# Editing a nanobody against a PPOX class F420-dependent oxidoreductase

The target was a PPOX class F420-dependent oxidoreductase from an Acidimicrobiia bacterium.

Target sequence: MLTDKARRLAEGANYAVVSSVLPSGQPQSHVMWVDTDGSDILINTLEGRQKLKNMEANPLVTITIINGTDFFDWVEIRGRVTSIEDGEAATAHIDKLSEQYFGGPFGGPRSPRAILRIKPERIVEHEPG

Starting nanobody (numbered sequentially, not by an antibody scheme): QVQLQESGGGLVQPGGSLRLSCAASGSSVSLFTMGWYRQDPGKGRELVALIDIFGGTDYAGSVKGRFTISRDNAKNTVYLEMSSLKPEDTAVYYCNADITIEDEYREEFWGQGTQVTVSS

Modelled complex:
């Protein structure tokens, strides 16, 4: 379940580090945009990317969302992928992410993309000093 | 949506100084690689200076040592401090906000430009 801080950061224009598990067991991390529906964390990636393959094969994911104006203000969300959607829903979602971060539609590579829904299982919060 | 507004251009004598400002709205300057570019009529835009999200800077060889880019998150503004100005620095200067995270996310925004003229 998302905390108030995790929800606030996921609703803002804040970058996240998303860590997934390679077939070898090695964690792999990427900087990504995130949003939320209030309960789960959503991310969006192009199809064919290793991170998508990782999360299809192993649903365990850690997401660290970092306050964009204070890098020492962040939350770590440990969770698992519960669904993956593609098609027009994924294209609409990258526009929604772009609206959240930049106030307008996405101008980058629009398709083929996938939405990954991540259910939070444990949240660790860090406040700056 | 992100909007960038430059100011601070004008006419200055060789050897003079100017400070350009780029005020952003719609998002925070802290989320982008911010940059200054300049353009002579009939030519493409030339990179002048960059400041990345970590505060790292990079400069064109022709301005290194004379120009300084900086970012003020509280004012949501990026600056270009220009000193020892030369006639060849005459150009329209544009503010740029760029975010490219691999080939996943790519967005770019430009200001409308401010004229800098260095002449006796």
């Amino acid at each position: 379940m998302l905390t108030d801080k995790a929800r606030r950061l996921a609703e803002g224009a804040n970058y996240a580090v998303v860590s997934s598990v390679l077939p070898s067991g090695q964690p792999q991390s990427h900087v990504m945009w995130v949003d939320t529906d209030g309960s789960d964390i959503l991310i969006n990636t192009l199809e064919g990317r290793q991170k998508l393959k990782n999360m299809e094969a192993n649903p365990l994911v850690t997401i660290t969302i970092i306050n964009g104006t204070d890098f020492f203000d962040w939350v770590e969300i440990r969770g698992r992928v519960t669904s993956i959607e593609d098609g027009e829903a994924a294209t609409a979602h990258i526009d929604k992410l772009s609206e959240q971060y930049f106030g307008g539609p996405f101008g980058g590579p629009r398709s083929p993309r996938a939405i990954l829904r991540i259910k939070p299982e444990r949240i660790v919060e860090h406040e700056p000093g | 949506q992100v909007q960038l507004q430059e100011s601070g251009g004008g006419l200055v004598q060789p050897g003079g100084s100017l400070r350009l400002s780029c005020a952003a709205s719609g998002s925070s300057v802290s989320l982008f690689t911010m940059g200054w570019y300049r353009q002579d009529p009939g030519k493409g835009r030339e990179l002048v200076a960059l400041i990345d999200i970590f505060g790292g800077t990079d400069y064109a060889g022709s301005v290194k040592g004379r120009f300084t880019i900086s970012r003020d998150n509280a004012k949501n503004t990026v600056y270009l401090e220009m000193s020892s100005l030369k006639p060849e620095d005459t150009a329209v200067y544009y503010c740029n906000a760029d975010i490219t995270i691999e080939d996943e996310y790519r967005e770019e925004f430009w200001g409308q430009g401010t004229q800098v003229t260095v002449s006796s």

All structures, gains, losses and ties described here were computed rather than measured.

1. The first step made L31M + E104D, and the variant's predicted grip on the target loosened sharply. In the starting design, L31 in CDR1 lay against target A13 and Y15, with a hydrogen bond from its backbone to Y15. E104 in CDR3 formed salt bridges with target R49, K51 and R113 and hydrogen bonds with T45 and the L46 backbone. The variant could not be placed reliably on the target. The shorter aspartate may have fallen short of those partners, but the methionine could also have been responsible.

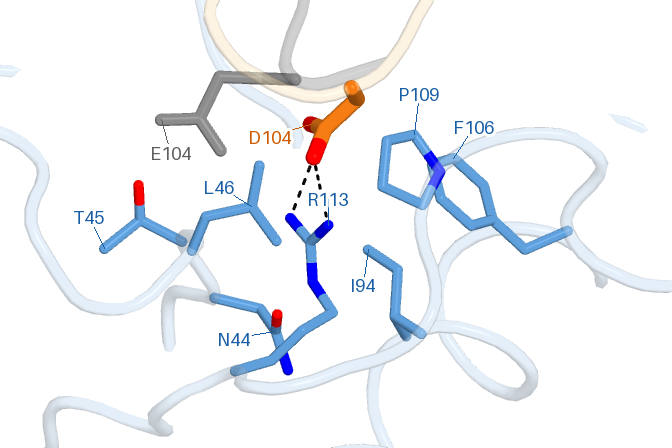
E104D near target T45, L46 and R113, with the old side chain in gray, the new one in orange and target residues in blue. Each close-up shows one of several predicted models, with close polar atoms joined by dashes; the text goes by what most predictions agree on, which may be fewer bonds.

2. With F32M, affinity in silico declined relative to the starting design. F32 in CDR1 had rested against target F102, and the methionine variant gave no dependable model of the complex. Methionine is hydrophobic but flexible, so the loss suggested that a flat, rigid ring was the better partner for the target's phenylalanine.

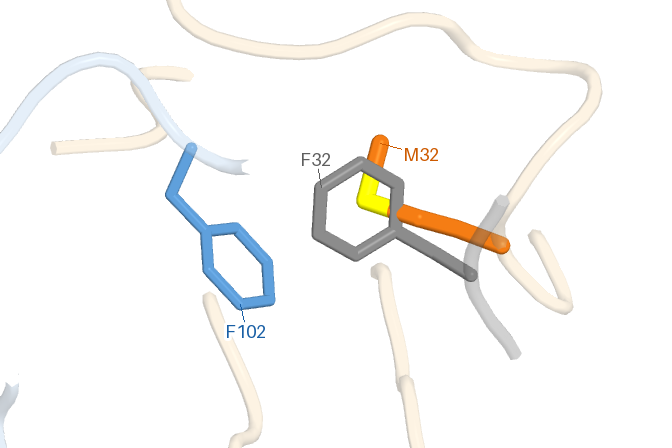
F32M beside target F102.

3. The L31E variant was predicted to bind far less strongly than the starting design. Leucine had covered target A13 and Y15, whereas the glutamate's position remained uncertain. Burying a carboxylate against a methyl group and an aromatic ring would strip away its water without supplying a countercharge, a likely reason for the drop.

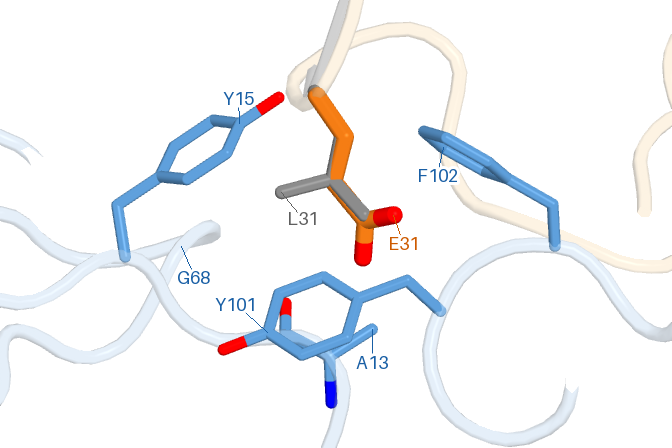
L31E, overlaid on the earlier design's pose, with target A13, Y15, Y101 and F102.

4. E107G tightened the modelled grip, and the variant became the best design so far. Binder E107 in CDR3 had leaned on target F102 and F106 and hydrogen-bonded to the backbone of the target's G107. The new glycine only grazed F102. Elsewhere, binder L31 gained contact with target Y101, and framework N73 with target T69, while binder I99 lost target Y15 and binder E104 lost its salt bridge to target R49. Removing a charge from beside aromatic rings, or letting the loop settle differently, may have outweighed the lost contacts.

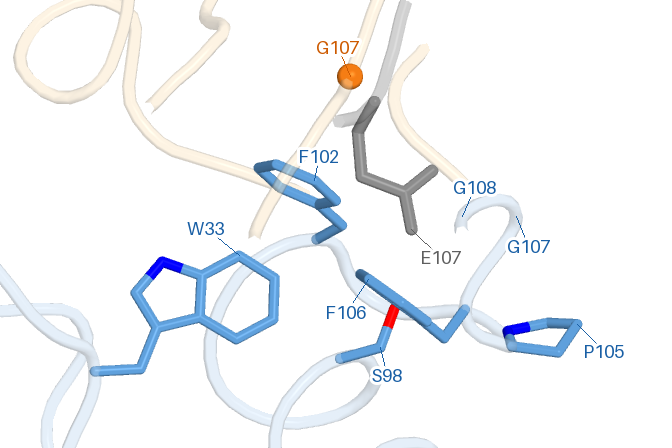
E107G with target residues including F102, F106 and G107.

5. When R106S was added to the E107G design, computed affinity fell steeply. R106 in CDR3 had made only glancing contact with target F102 and F106, and no trustworthy binding arrangement emerged for the serine variant. Those contacts did not explain so large a loss.

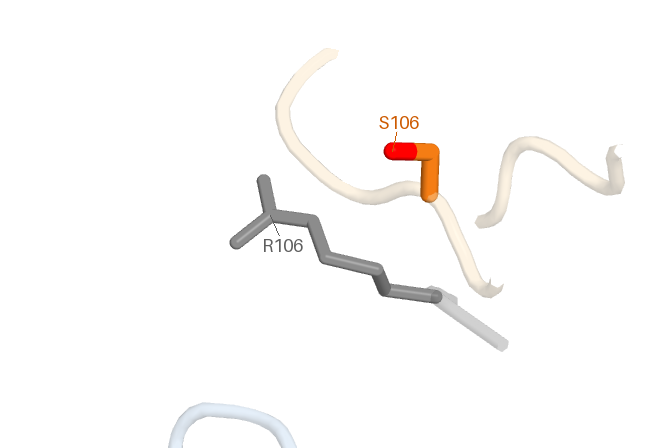
R106S in the binder, with no target residue close enough to be drawn.

6. The L31M + E104F variant was expected to bind much less strongly than the best design so far. Binder L31 had been touching target A13, Y15 and Y101, while binder E104 paired with target K51 and R113. The new contacts could not be established. Phenylalanine can supply neither the charge nor the side-chain hydrogen bonds of glutamate, which offered a plausible cause. As in step 1, however, the effect could not be separated from that of L31M.

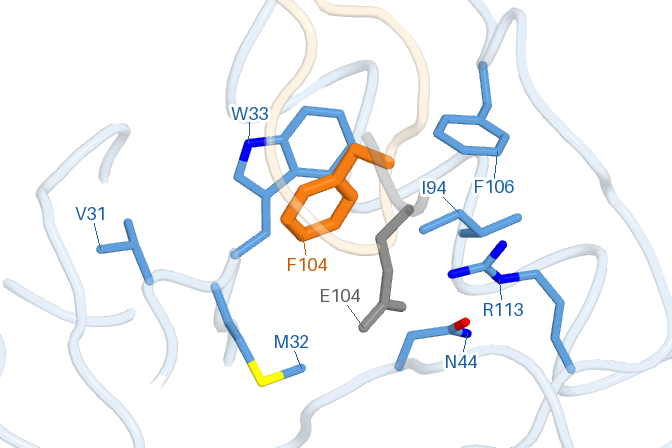
E104F with target M32, W33, N44, F106 and R113.

7. Y105N greatly loosened the predicted grip. Y105 in CDR3 had nestled among target M32, W33, I94 and F106 and hydrogen-bonded to the backbone of target N44. Tyrosine suits such a site because it offers a broad nonpolar ring with a polar tip. The variant had no reliable placement, but asparagine was presumably too small and too polar to fill the same space.

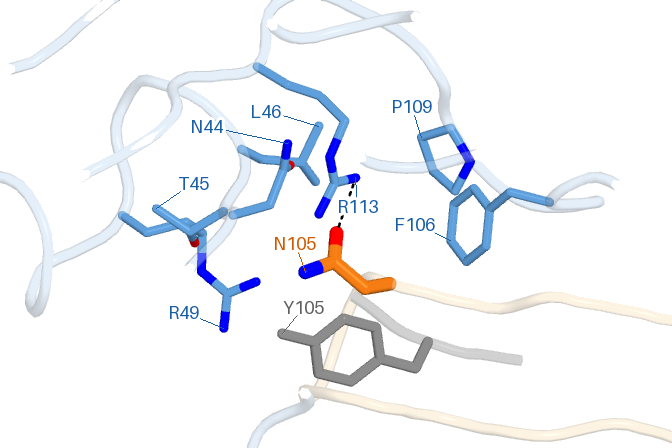
Y105N with target N44, T45, L46, F106 and R113.

8. With G26N + I99V, affinity in silico improved over the best design so far, and both edits were carried forward alongside E107G. Position 26 in CDR1 only brushed target F102 and G103, whether glycine or asparagine. At position 99 in CDR3, valine kept isoleucine's contact with target F102 despite being one carbon smaller. The contacts gave no explanation for the gain, and neither edit was tried alone.

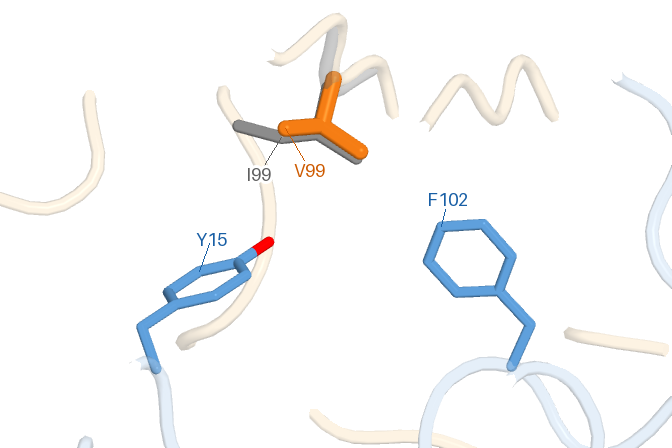
I99V beside target Y15 and F102.

9. The F54L variant was predicted to bind about as strongly as the best design so far, and the edit was not kept. Both phenylalanine and leucine at this CDR2 position sat against target F71. The contact apparently did not depend on an aromatic ring, since a branched hydrophobic side chain served about as well.

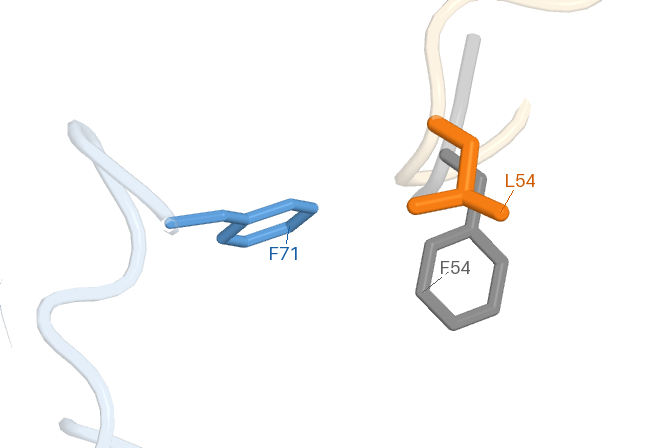
F54L beside target F71.

10. S27M + E104I left the modelled grip far looser. S27 in CDR1 had hydrogen-bonded to the backbone of target Y101 and lain against F102. Binder E104 had engaged target T45 and formed a salt bridge with K51. No convincing complex was obtained for the variant. Each edit replaced a polar, bonding side chain with a hydrophobic one, so either or both could have caused the loss.

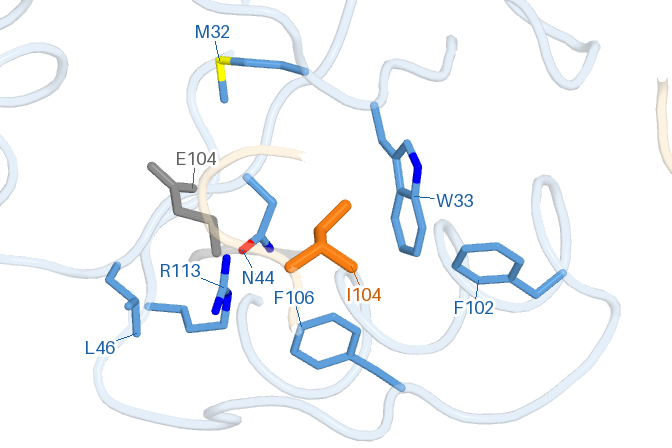
E104I with target M32, W33, N44, L46 and R113.

11. With I101W + G107Y, computed affinity dropped far below that of the best design so far. I101 in CDR3 had fitted against target Y15 and V31, and binder G107 had scarcely reached target F102. Where the new rings would sit was unresolved. Their bulk may have crowded the interface or reshaped CDR3, although the paired edits did not show which position objected.

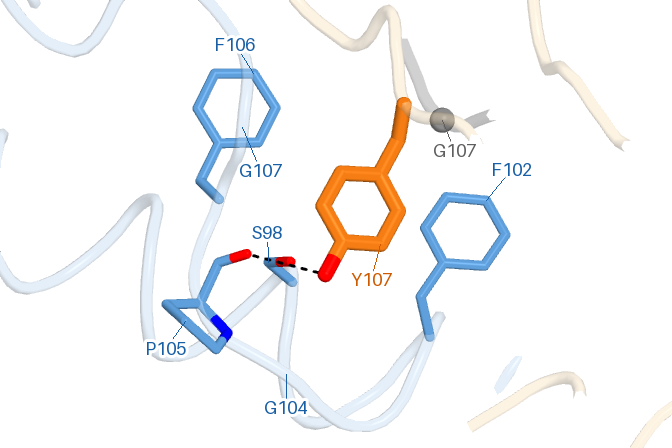
G107Y in the binder, with target S98, F102, P105 and F106.

12. The F32I variant was expected to bind far more weakly. Binder F32 had been in contact with target F102, and the isoleucine variant could not be positioned with confidence. Together with F32M in step 2, this suggested that hydrophobicity alone was insufficient here and that the shape of the ring mattered, in contrast to binder position 54.

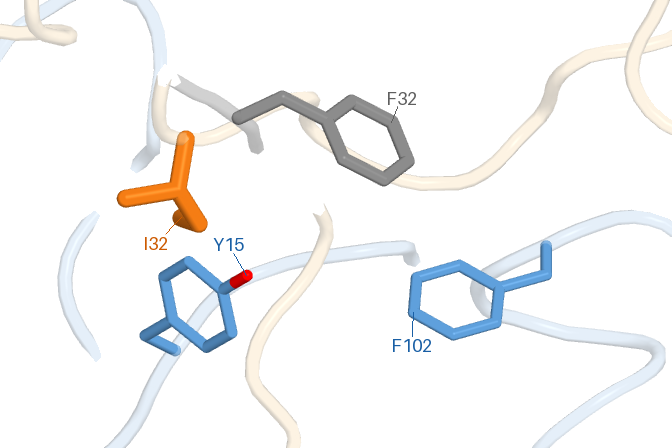
F32I, overlaid on the earlier design's pose, with target Y15 and F102.

13. S27G loosened the predicted grip. The binder's serine had bonded to the backbone of target Y101 and touched F102, whereas glycine kept no consistent contact with the target. The small hydroxyl side chain probably helped pin CDR1 in place, and glycine may also have made the loop more mobile.

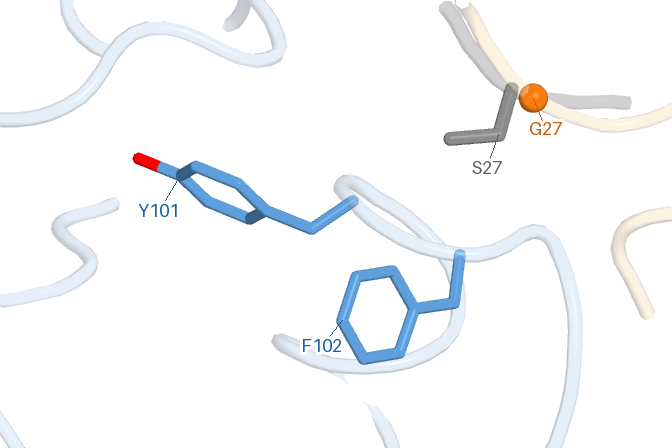
S27G beside target Y101 and F102.

14. With F32W + Y105V, affinity in silico declined sharply. Binder F32 had met target F102, and binder Y105 had lain against target M32, W33 and F106 while bonding to the N44 backbone. The variant's binding geometry was uncertain. Valine lacks the reach and hydroxyl of tyrosine, so the loss was consistent with step 7. Whether tryptophan alone would be tolerated at position 32 remained open.

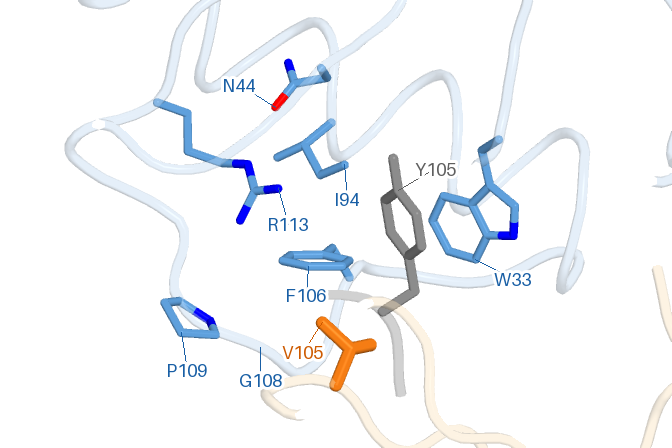
Y105V with target W33, N44, I94 and F106.

15. The D103Y variant was predicted to bind much less strongly than the best design so far. D103 in CDR3 had formed a salt bridge with target R49 in the starting design, but by this stage it only skimmed target L46 and R49. The tyrosine variant yielded no dependable complex, and the contacts did not account for the size of the drop. The aspartate may have supported the loop's shape or complemented the nearby positive charge.

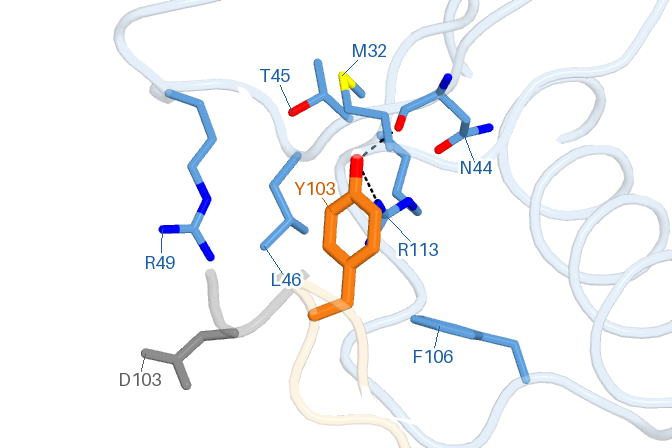
D103Y with target T45, L46, R49 and R113.

16. L31I tightened the modelled grip, and the edit was kept. Isoleucine preserved the contacts with target A13, Y15 and Y101, including the hydrogen bond from its backbone to Y15, and also reached target F102. Framework V2 meanwhile stopped packing against that phenylalanine. Branching closer to the backbone may have fitted this aromatic patch better, while retaining the nonpolar character that L31E had removed.

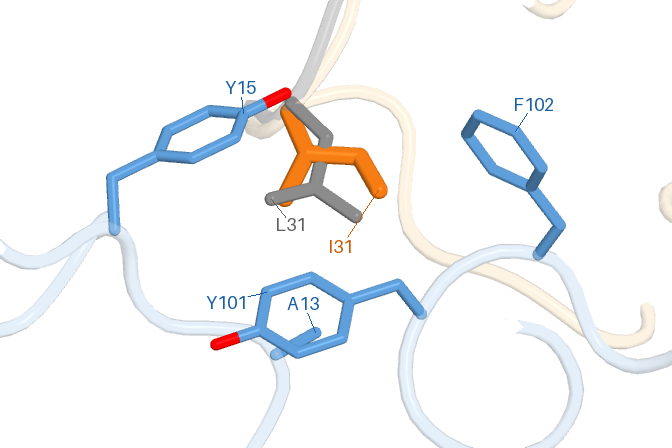
L31I among target A13, Y15, Y101 and F102.

17. With F109G, computed affinity fell far below that of the best design so far. F109 in CDR3 had been among the binder side chains gathered around target F102. The glycine variant had no well-defined placement. Deleting the ring probably left a gap in that cluster and may have destabilized the base of the loop.

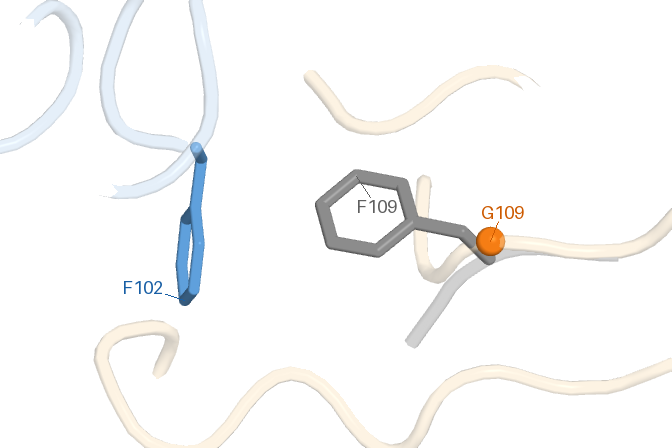
F109G, overlaid on the earlier design's pose, with target F102.

The best design overall came from step 16 and carried G26N + L31I + I99V + E107G. It was predicted to bind far better than the starting nanobody, and its interface was modelled with confidence.

Final sequence: QVQLQESGGGLVQPGGSLRLSCAASNSSVSIFTMGWYRQDPGKGRELVALIDIFGGTDYAGSVKGRFTISRDNAKNTVYLEMSSLKPEDTAVYYCNADVTIEDEYRGEFWGQGTQVTVSS

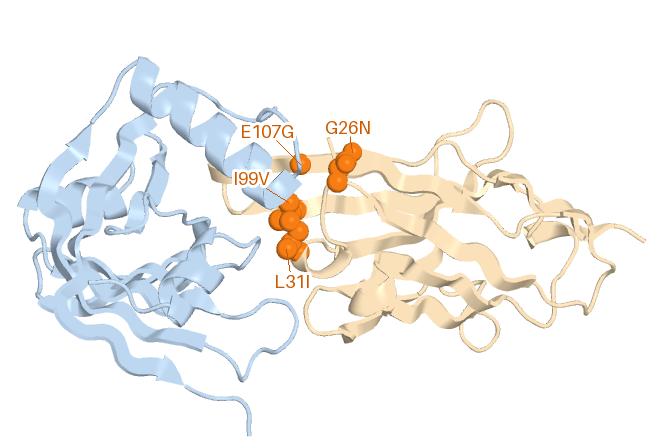
The final complex, with the target in pale blue, the binder in pale orange and the side chains that differ from the start as orange spheres.

The predictions favored a binder that surrounded target F102 and neighboring Y15 with well-fitted nonpolar side chains. On the binder, that meant phenylalanines at 32 and 109, isoleucine at 31 and a small hydrogen-bonding serine at 27. Branched V99 and I101 lined the same patch, although neither position was edited alone. Glycine was preferred to glutamate at binder position 107 despite touching the target less, and position 54 accepted either phenylalanine or leucine against target F71.

In the middle of CDR3, the predictions favored tyrosine at 105, with its ring against target M32, W33, I94 and F106. They also supported keeping the acidic run of binder E102, D103 and E104 near target R49, K51 and R113, though E102 was never edited and E104 changed only in paired edits. Binder D103 and R106 were worth keeping even when their contacts looked slight. The changes to avoid were a negative charge at 31, loss of the rings at 32, 105 or 109, removal of the serine at 27, and hydrophobic replacements in the acidic run.